The target is a DinB superfamily protein from Bacillales, or possibly one domain of it: MNFSKKDVLLDQLAACHNDLSWFPTFLDSVQGLTAEQAVWRKDDSSHSIWQLVNHLTYWNQKWMSYFINNEVFAGIGTDNKSTFVIKEEINEESWRAAVNKLDAAYIEFRNVLADSPDSKLDTLIPNYPGDCPWWGAISNLCTHNAYHIGQIVFIRKQQGWHIE

Its site is a helical surface rich in tryptophan and histidine, flanked by loops. The starting design is a 71-residue minibinder: PPPIELTPAQEKLLRNIVANYFQALKNADDSDGDMALTAAQYLELVEKFKRENPGSEAAVEAMFAIVEAEQ

A model of the two together, with the target as the first chain:
Amino acid sequence: MNFSKKDVLLDQLAACHNDLSWFPTFLDSVQGLTAEQAVWRKDDSSHSIWQLVNHLTYWNQKWMSYFINNEVFAGIGTDNKSTFVIKEEINEESWRAAVNKLDAAYIEFRNVLADSPDSKLDTLIPNYPGDCPWWGAISNLCTHNAYHIGQIVFIRKQQGWHIE
Amino acid sequence: PPPIELTPAQEKLLRNIVANYFQALKNADDSDGDMALTAAQYLELVEKFKRENPGSEAAVEAMFAIVEAEQ
Repeated sequence: MNFSKKDVLLDQLAACHNDLSWFPTFLDSVQGLTAEQAVWRKDDSSHSIWQLVNHLTYWNQKWMSYFINNEVFAGIGTDNKSTFVIKEEINEESWRAAVNKLDAAYIEFRNVLADSPDSKLDTLIPNYPGDCPWWGAISNLCTHNAYHIGQIVFIRKQQGWHIE
Repeated sequence: PPPIELTPAQEKLLRNIVANYFQALKNADDSDGDMALTAAQYLELVEKFKRENPGSEAAVEAMFAIVEAEQ
């Protein structure tokens, strides 16, 4: 019985997104939060949950676009600090939209990955350092998802905003 | 190797690498989940570009000057 690299990556994306495994998914991690809770931050050196959600949306959409286009350098590079900015008005509708945007980004990326040829994952990313195949970059994205979801869960626990 | 003129495709690639290098320098103190390449990794790509395009060294230096001036 052989499982592909695609199977592993889809399983990890699902675990981060909405398919509970060993830790809360993204959807679990934001469940029941108000916009006021989401925008709260301890100090200027830390990020709010809303900022973390925007940052995750940015990178999941960006790496999906890279994967689809088979091209990493489609323009001027990212100011990473800007990926955390909340540009929306602070209200419940905007918060729900931010959550829905990341939810949609996960759905879309999982579909793109599922529909891609298995062999693409073993090809090298064009003009990328270290001879990195696409499976390596997507694996790093899955780790990045888990890393920030962990931060979201940690903030909730510190504040007493327990996940049900 | 003798100096070469870059093709439009080579110039676009080089400009993107160098522009991203300067952006990565601005990100230098951000340790919180940056999925972008580091400045050192972009310099690695510049060195690869020079190896793959012998004679491009002067064009590479010019591109750094151009993009730096645009900051």

All structures and outcomes here come from computation, not from experiment. Positions always refer to the binder, and residues written like F73 belong to the target unless marked otherwise.

At the start, the binder's first helix follows the target loop from F73 to D79. The binder's own loop sets its M35 against W59, W63, L141 and H144, and its second helix meets F73, Y128 and P129.

The mutant with S to D at position 31 and Y to L at position 42 is predicted to outbind the starting design. In the loop, the aspartate grazes Y147, where serine had no steady partner. On the second helix, leucine takes over tyrosine's contact with F73, while the first helix gains packing on F73 and I76. Hydrogen bonds to G77 and Q151 are lost. Neither edit can be credited alone, and both carry forward.

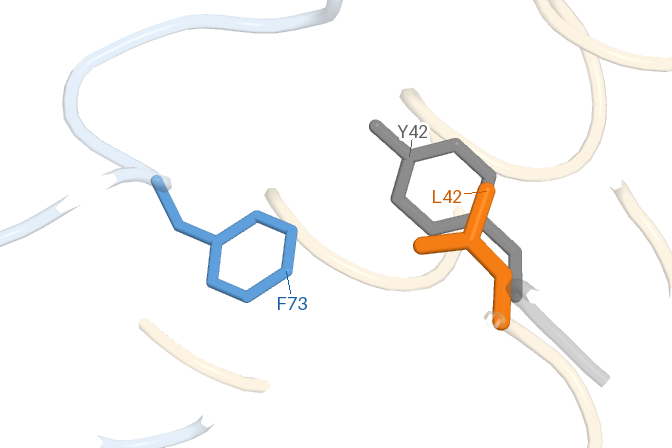
Y to L at position 42 beside F73, with the old side chain gray, the new one orange and the target blue. Here and below, any dashes link polar atoms that lie close in one sampled model; the discussion ignores those that don't recur across predictions.

Carrying Q to I at position 23 and M to F at position 35, the binder is expected to bind worse than the best design so far. On the first helix, glutamine lay along G77, T78 and D79, but isoleucine reaches only G77. Phenylalanine keeps methionine's neighbors but loses the backbone hydrogen bond to W63. Either edit could be responsible, and both are dropped.

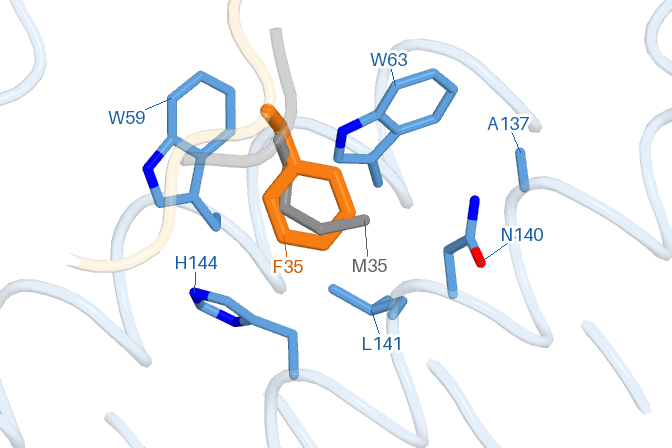
M to F at position 35, among W59, W63, L141 and H144.

Next come N to D at position 16, L to V at position 45 and K to R at position 48. The verdict is a predicted gain. On the first helix, aspartate trades a hydrogen bond to the F73 backbone for contact with A74. On the second, valine keeps F73 and P129 but leaves N127 and Y128. Arginine, with its broad hydrogen-bonding tip, bonds to the Y128 backbone, where lysine had no lasting contact. All three edits are kept.

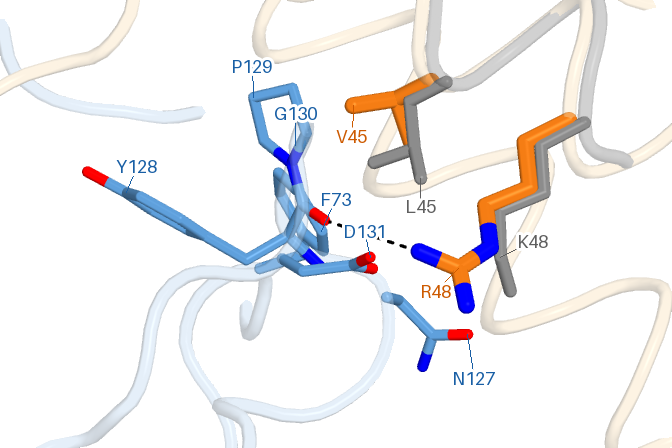
L to V at position 45 and K to R at position 48, near F73 and N127 through D131.

Owing to L to I at position 42, the modelled complex strengthens. Both side chains rest against F73, and the binder's V45 now also reaches N127. Branching closer to the backbone may seat the second helix a little differently. Isoleucine joins the best design so far.

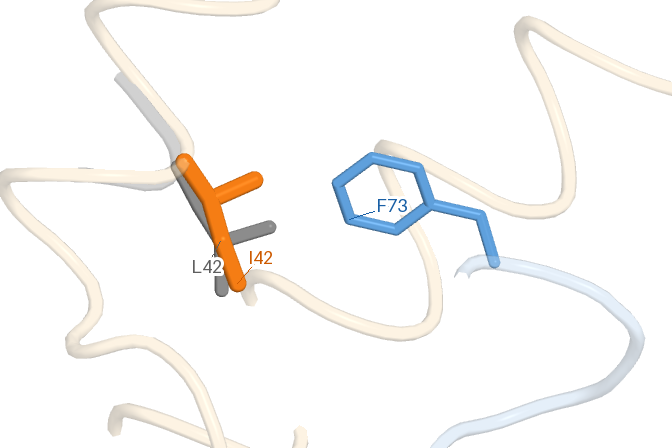
L to I at position 42, beside F73.

The mutant with D to M at position 16 and R to H at position 48 roughly matches the best design so far in predicted binding. Methionine extends the contact with F73 and A74 to G75 and I76, while the shorter histidine loses arginine's bond to Y128. A gain may be cancelling a loss, though this pair cannot establish that. Neither edit is kept.

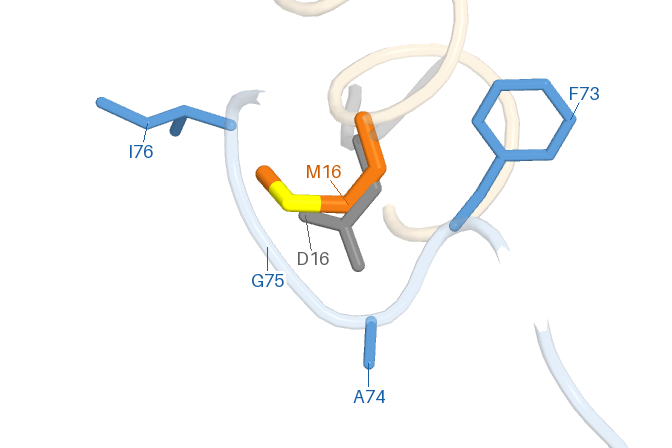
D to M at position 16, along F73 through I76.

Carrying Q to N at position 23, D to M at position 32 and L to F at position 37, the binder is predicted to bind far worse. Asparagine bonds to the G77 and T78 backbone but leaves D79. In the loop, methionine gives up aspartate's contacts with H47, F84 and H148, while phenylalanine adds V72 to leucine's partners. The lost loop contacts are one plausible cause, but the edits are not separated, and all are discarded.

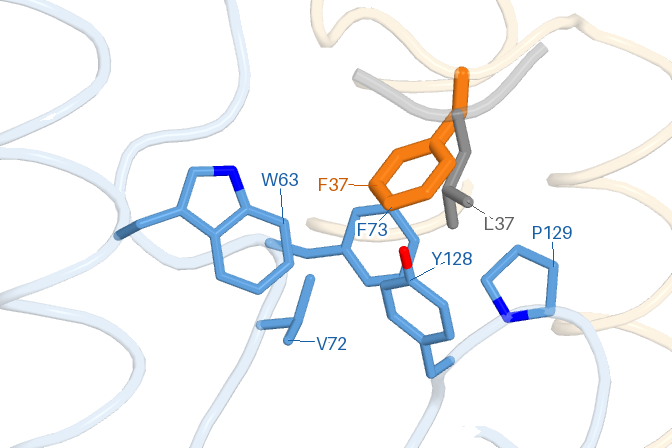
L to F at position 37, near V72, F73, Y128 and P129.

For V to L at position 45, the computed verdict is a loss. Restoring the original leucine adds contact with Y128, yet the first helix loses packing on F73 and A74 and a hydrogen bond to F73. The larger side chain may disturb how the two helices share F73. Valine stays.

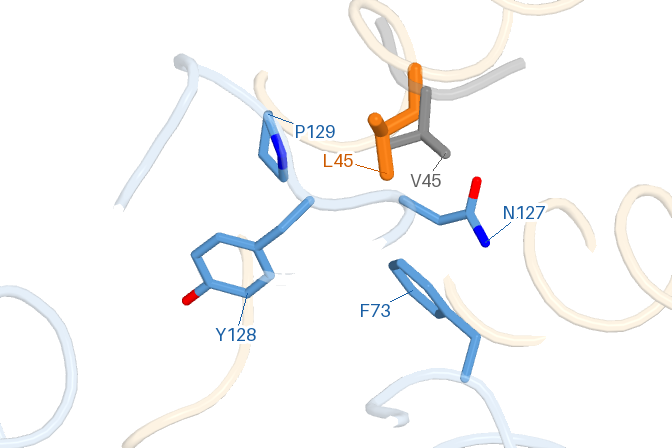
V to L at position 45, near F73, N127, Y128 and P129.

With N to Y at position 20, the complex is expected to hold about as before. Asparagine on the first helix bonds to the backbone of F73 and G75. Tyrosine instead bonds to Y66 and the backbone of V72 and A74, and lies along V72 through G77. The wider contact seems only to replace what asparagine supplied, so the edit is not adopted.

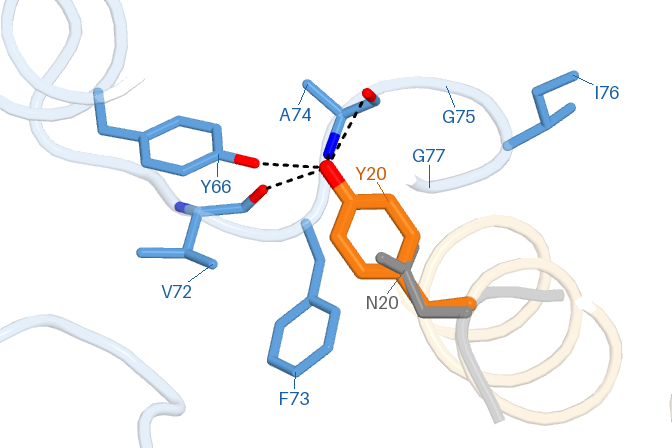
N to Y at position 20, near Y66 and V72 through G77.

The mutant with R to F at position 48 is predicted to underperform the best design so far. The phenyl ring cannot donate a hydrogen bond to the Y128 backbone and finds no steady partner. The second helix also loses packing at positions 41 and 42. Arginine is retained, its reach and polar tip apparently suiting this target loop.

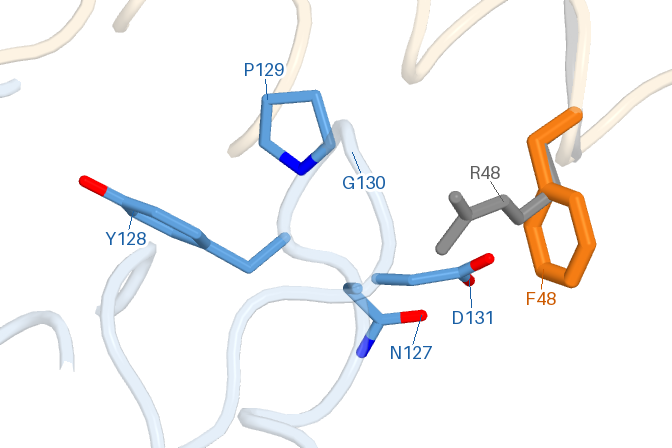
R to F at position 48, near N127 through D131.

Carrying Q to R at position 23 and M to F at position 35, the binder is computed to bind worse. Arginine keeps G77 and T78 but misses D79, despite their opposite charges. Phenylalanine again preserves the packing without the backbone bond to W63, which hints that flexible methionine fits better, though the blame cannot be divided. Both edits are dropped.

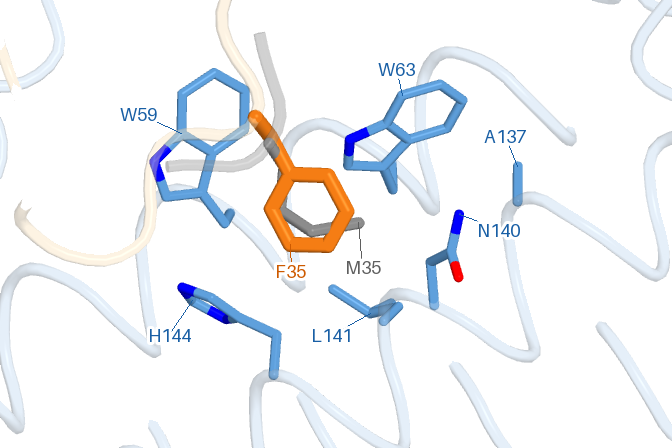
M to F at position 35, among W59, W63, N140 and H144.

Next is Q to L at position 23. The verdict is a predicted loss. Leucine touches G77, T78 and D79 just as glutamine does, but the binder's N20 and N27 lose hydrogen bonds to F73 and T78, respectively. A polar amide probably suits this stretch of backbone and polar side chains better than a hydrocarbon does. Glutamine stays.

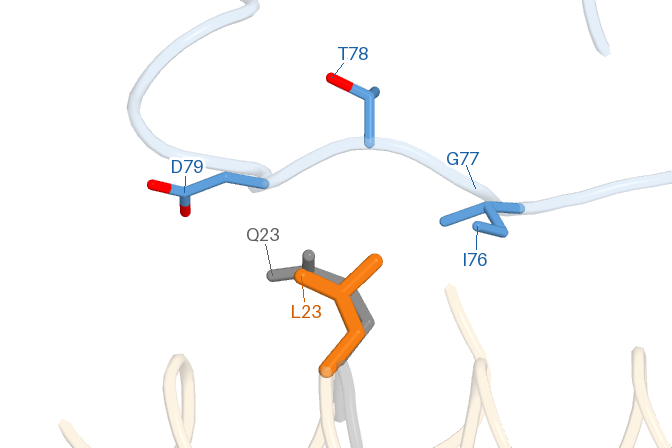
Q to L at position 23, along I76 through D79.

Owing to Q to G at position 23, the modelled complex weakens. Without a side chain, the contact along G77 through D79 shrinks to a faint touch on T78. Glycine may also make the first helix less stable. The edit is set aside.

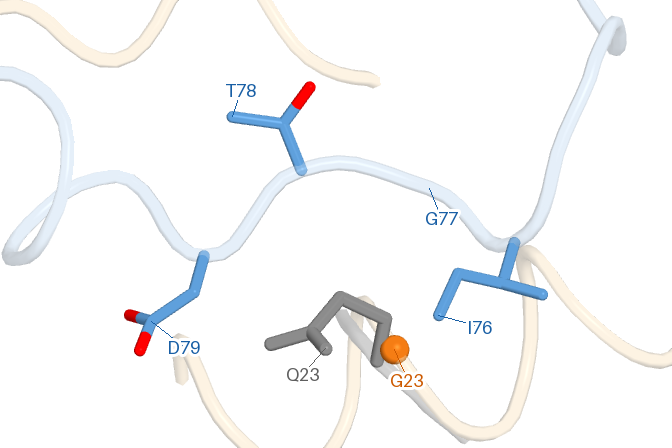
Q to G at position 23, along I76 through D79.

The mutant with N to T at position 27 is expected to roughly match the best design so far. Threonine, on the first helix, exchanges hydrogen bonds to the T78 and N80 backbone for packing against D79. The binder's D32 gains bonds to Y147 and Q151, which may compensate. Asparagine is retained.

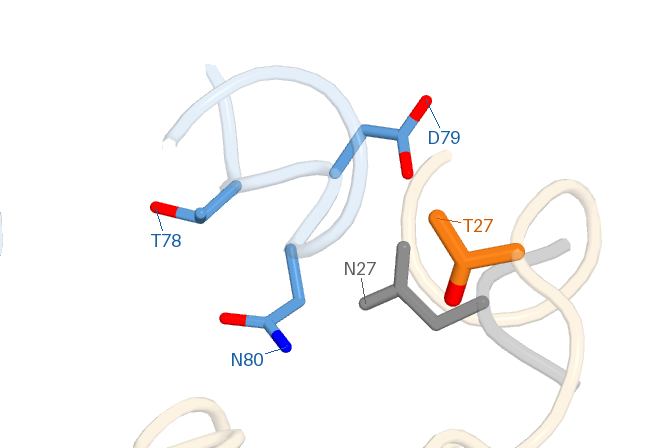
N to T at position 27, beside T78, D79 and N80.

Carrying N to Y at position 20, D to S at position 34 and Q to Y at position 41, the binder is predicted to bind far worse. Tyrosine at position 20 again bonds to Y66. Serine in the loop keeps N80 but loses W59, and tyrosine on the second helix meets P129 as glutamine did. Since the position 20 edit is neutral alone, suspicion falls on the other two or on the combination. None is kept.

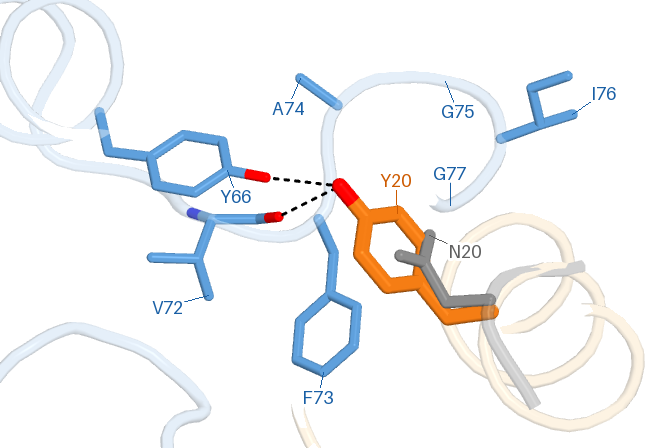
N to Y at position 20, near Y66 and V72 through G77.

For N to Y at position 27 with M to R at position 35, the computed verdict is a large loss. Tyrosine swaps the bonds to T78 and N80 for contact with D79, much as threonine did without harm. Arginine loses methionine's hold on W59, W63, L141 and H144 and only brushes N140. A charge in this largely hydrophobic pocket is the likelier cause, although it is not tested alone. Both edits are discarded.

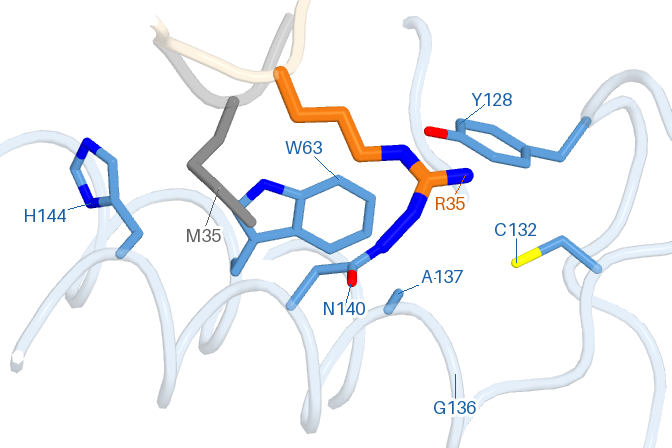
M to R at position 35, near W63, N140 and H144.

Owing to N to V at position 20, the complex is predicted to weaken. Valine touches F73 and G77, but its side chain cannot form asparagine's hydrogen bonds, and nearby packing on A74 and I76 disappears. Together with the tolerated tyrosine, this suggests that the position needs a hydrogen-bonding group. Asparagine stays.

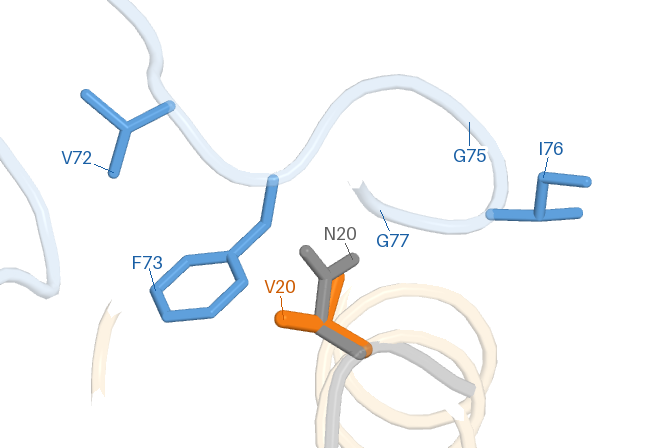
N to V at position 20, near F73, G75 and G77.

The mutant with D to Y at position 16 is predicted to outbind the best design so far. Aspartate reached only F73 and A74, whereas tyrosine also covers G75 and I76. A broad ring against these mostly small or nonpolar residues seems to outweigh the contacts lost elsewhere with F73 and N127. Methionine covered the same stretch, consistent with its having offset the loss of arginine at position 48. The edit is kept.

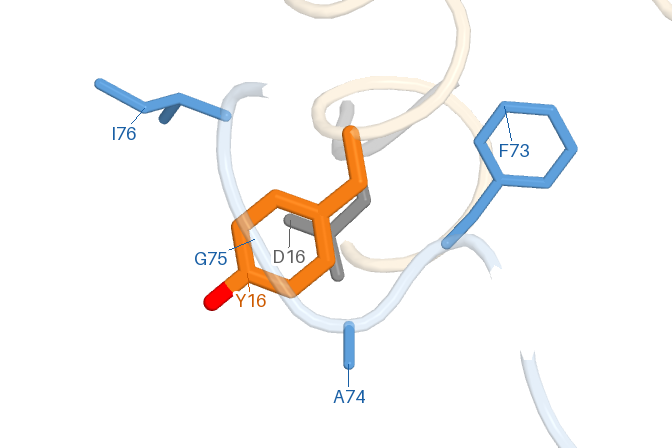
D to Y at position 16, along F73 through I76.

This mutant is the best design overall, with a confidently modelled interface and far better predicted binding than the start. It differs by the binder's Y16, D31, I42, V45 and R48: PPPIELTPAQEKLLRYIVANYFQALKNADDDDGDMALTAAQILEVVERFKRENPGSEAAVEAMFAIVEAEQ

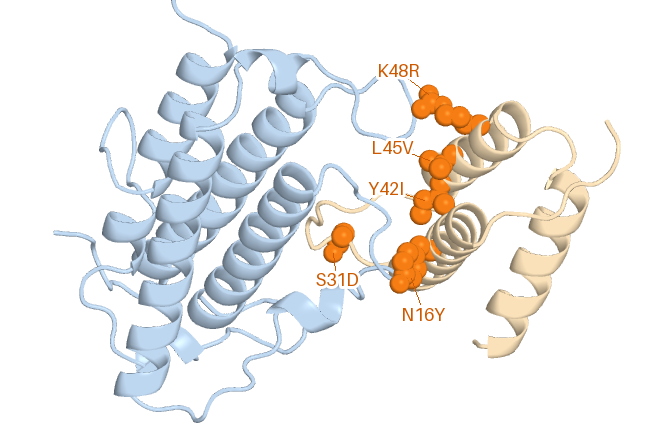
The final complex, with the target pale blue, the binder pale orange and side chains that differ from the start as orange spheres.

The predictions favor a binder that fills the tryptophan-lined pocket and holds both flanking loops. In the binder's loop, that means methionine at position 35, with aspartates at positions 32 and 34 and leucine at position 37, although these are only ever changed alongside other edits. The first helix does best with tyrosine at position 16, a hydrogen-bonding side chain at position 20 and glutamine at position 23, while position 27 accepts asparagine or threonine. The second helix does best with compact, branched side chains against F73, isoleucine at position 42 and valine at position 45. Arginine at position 48 bonds to the Y128 backbone and, in the final model, forms a salt bridge with D131.

The predictions argue against valine at position 20, leucine or glycine at position 23, leucine at position 45 and phenylalanine at position 48. They also counsel care with the binder's loop, since every large loss includes an edit between positions 32 and 37.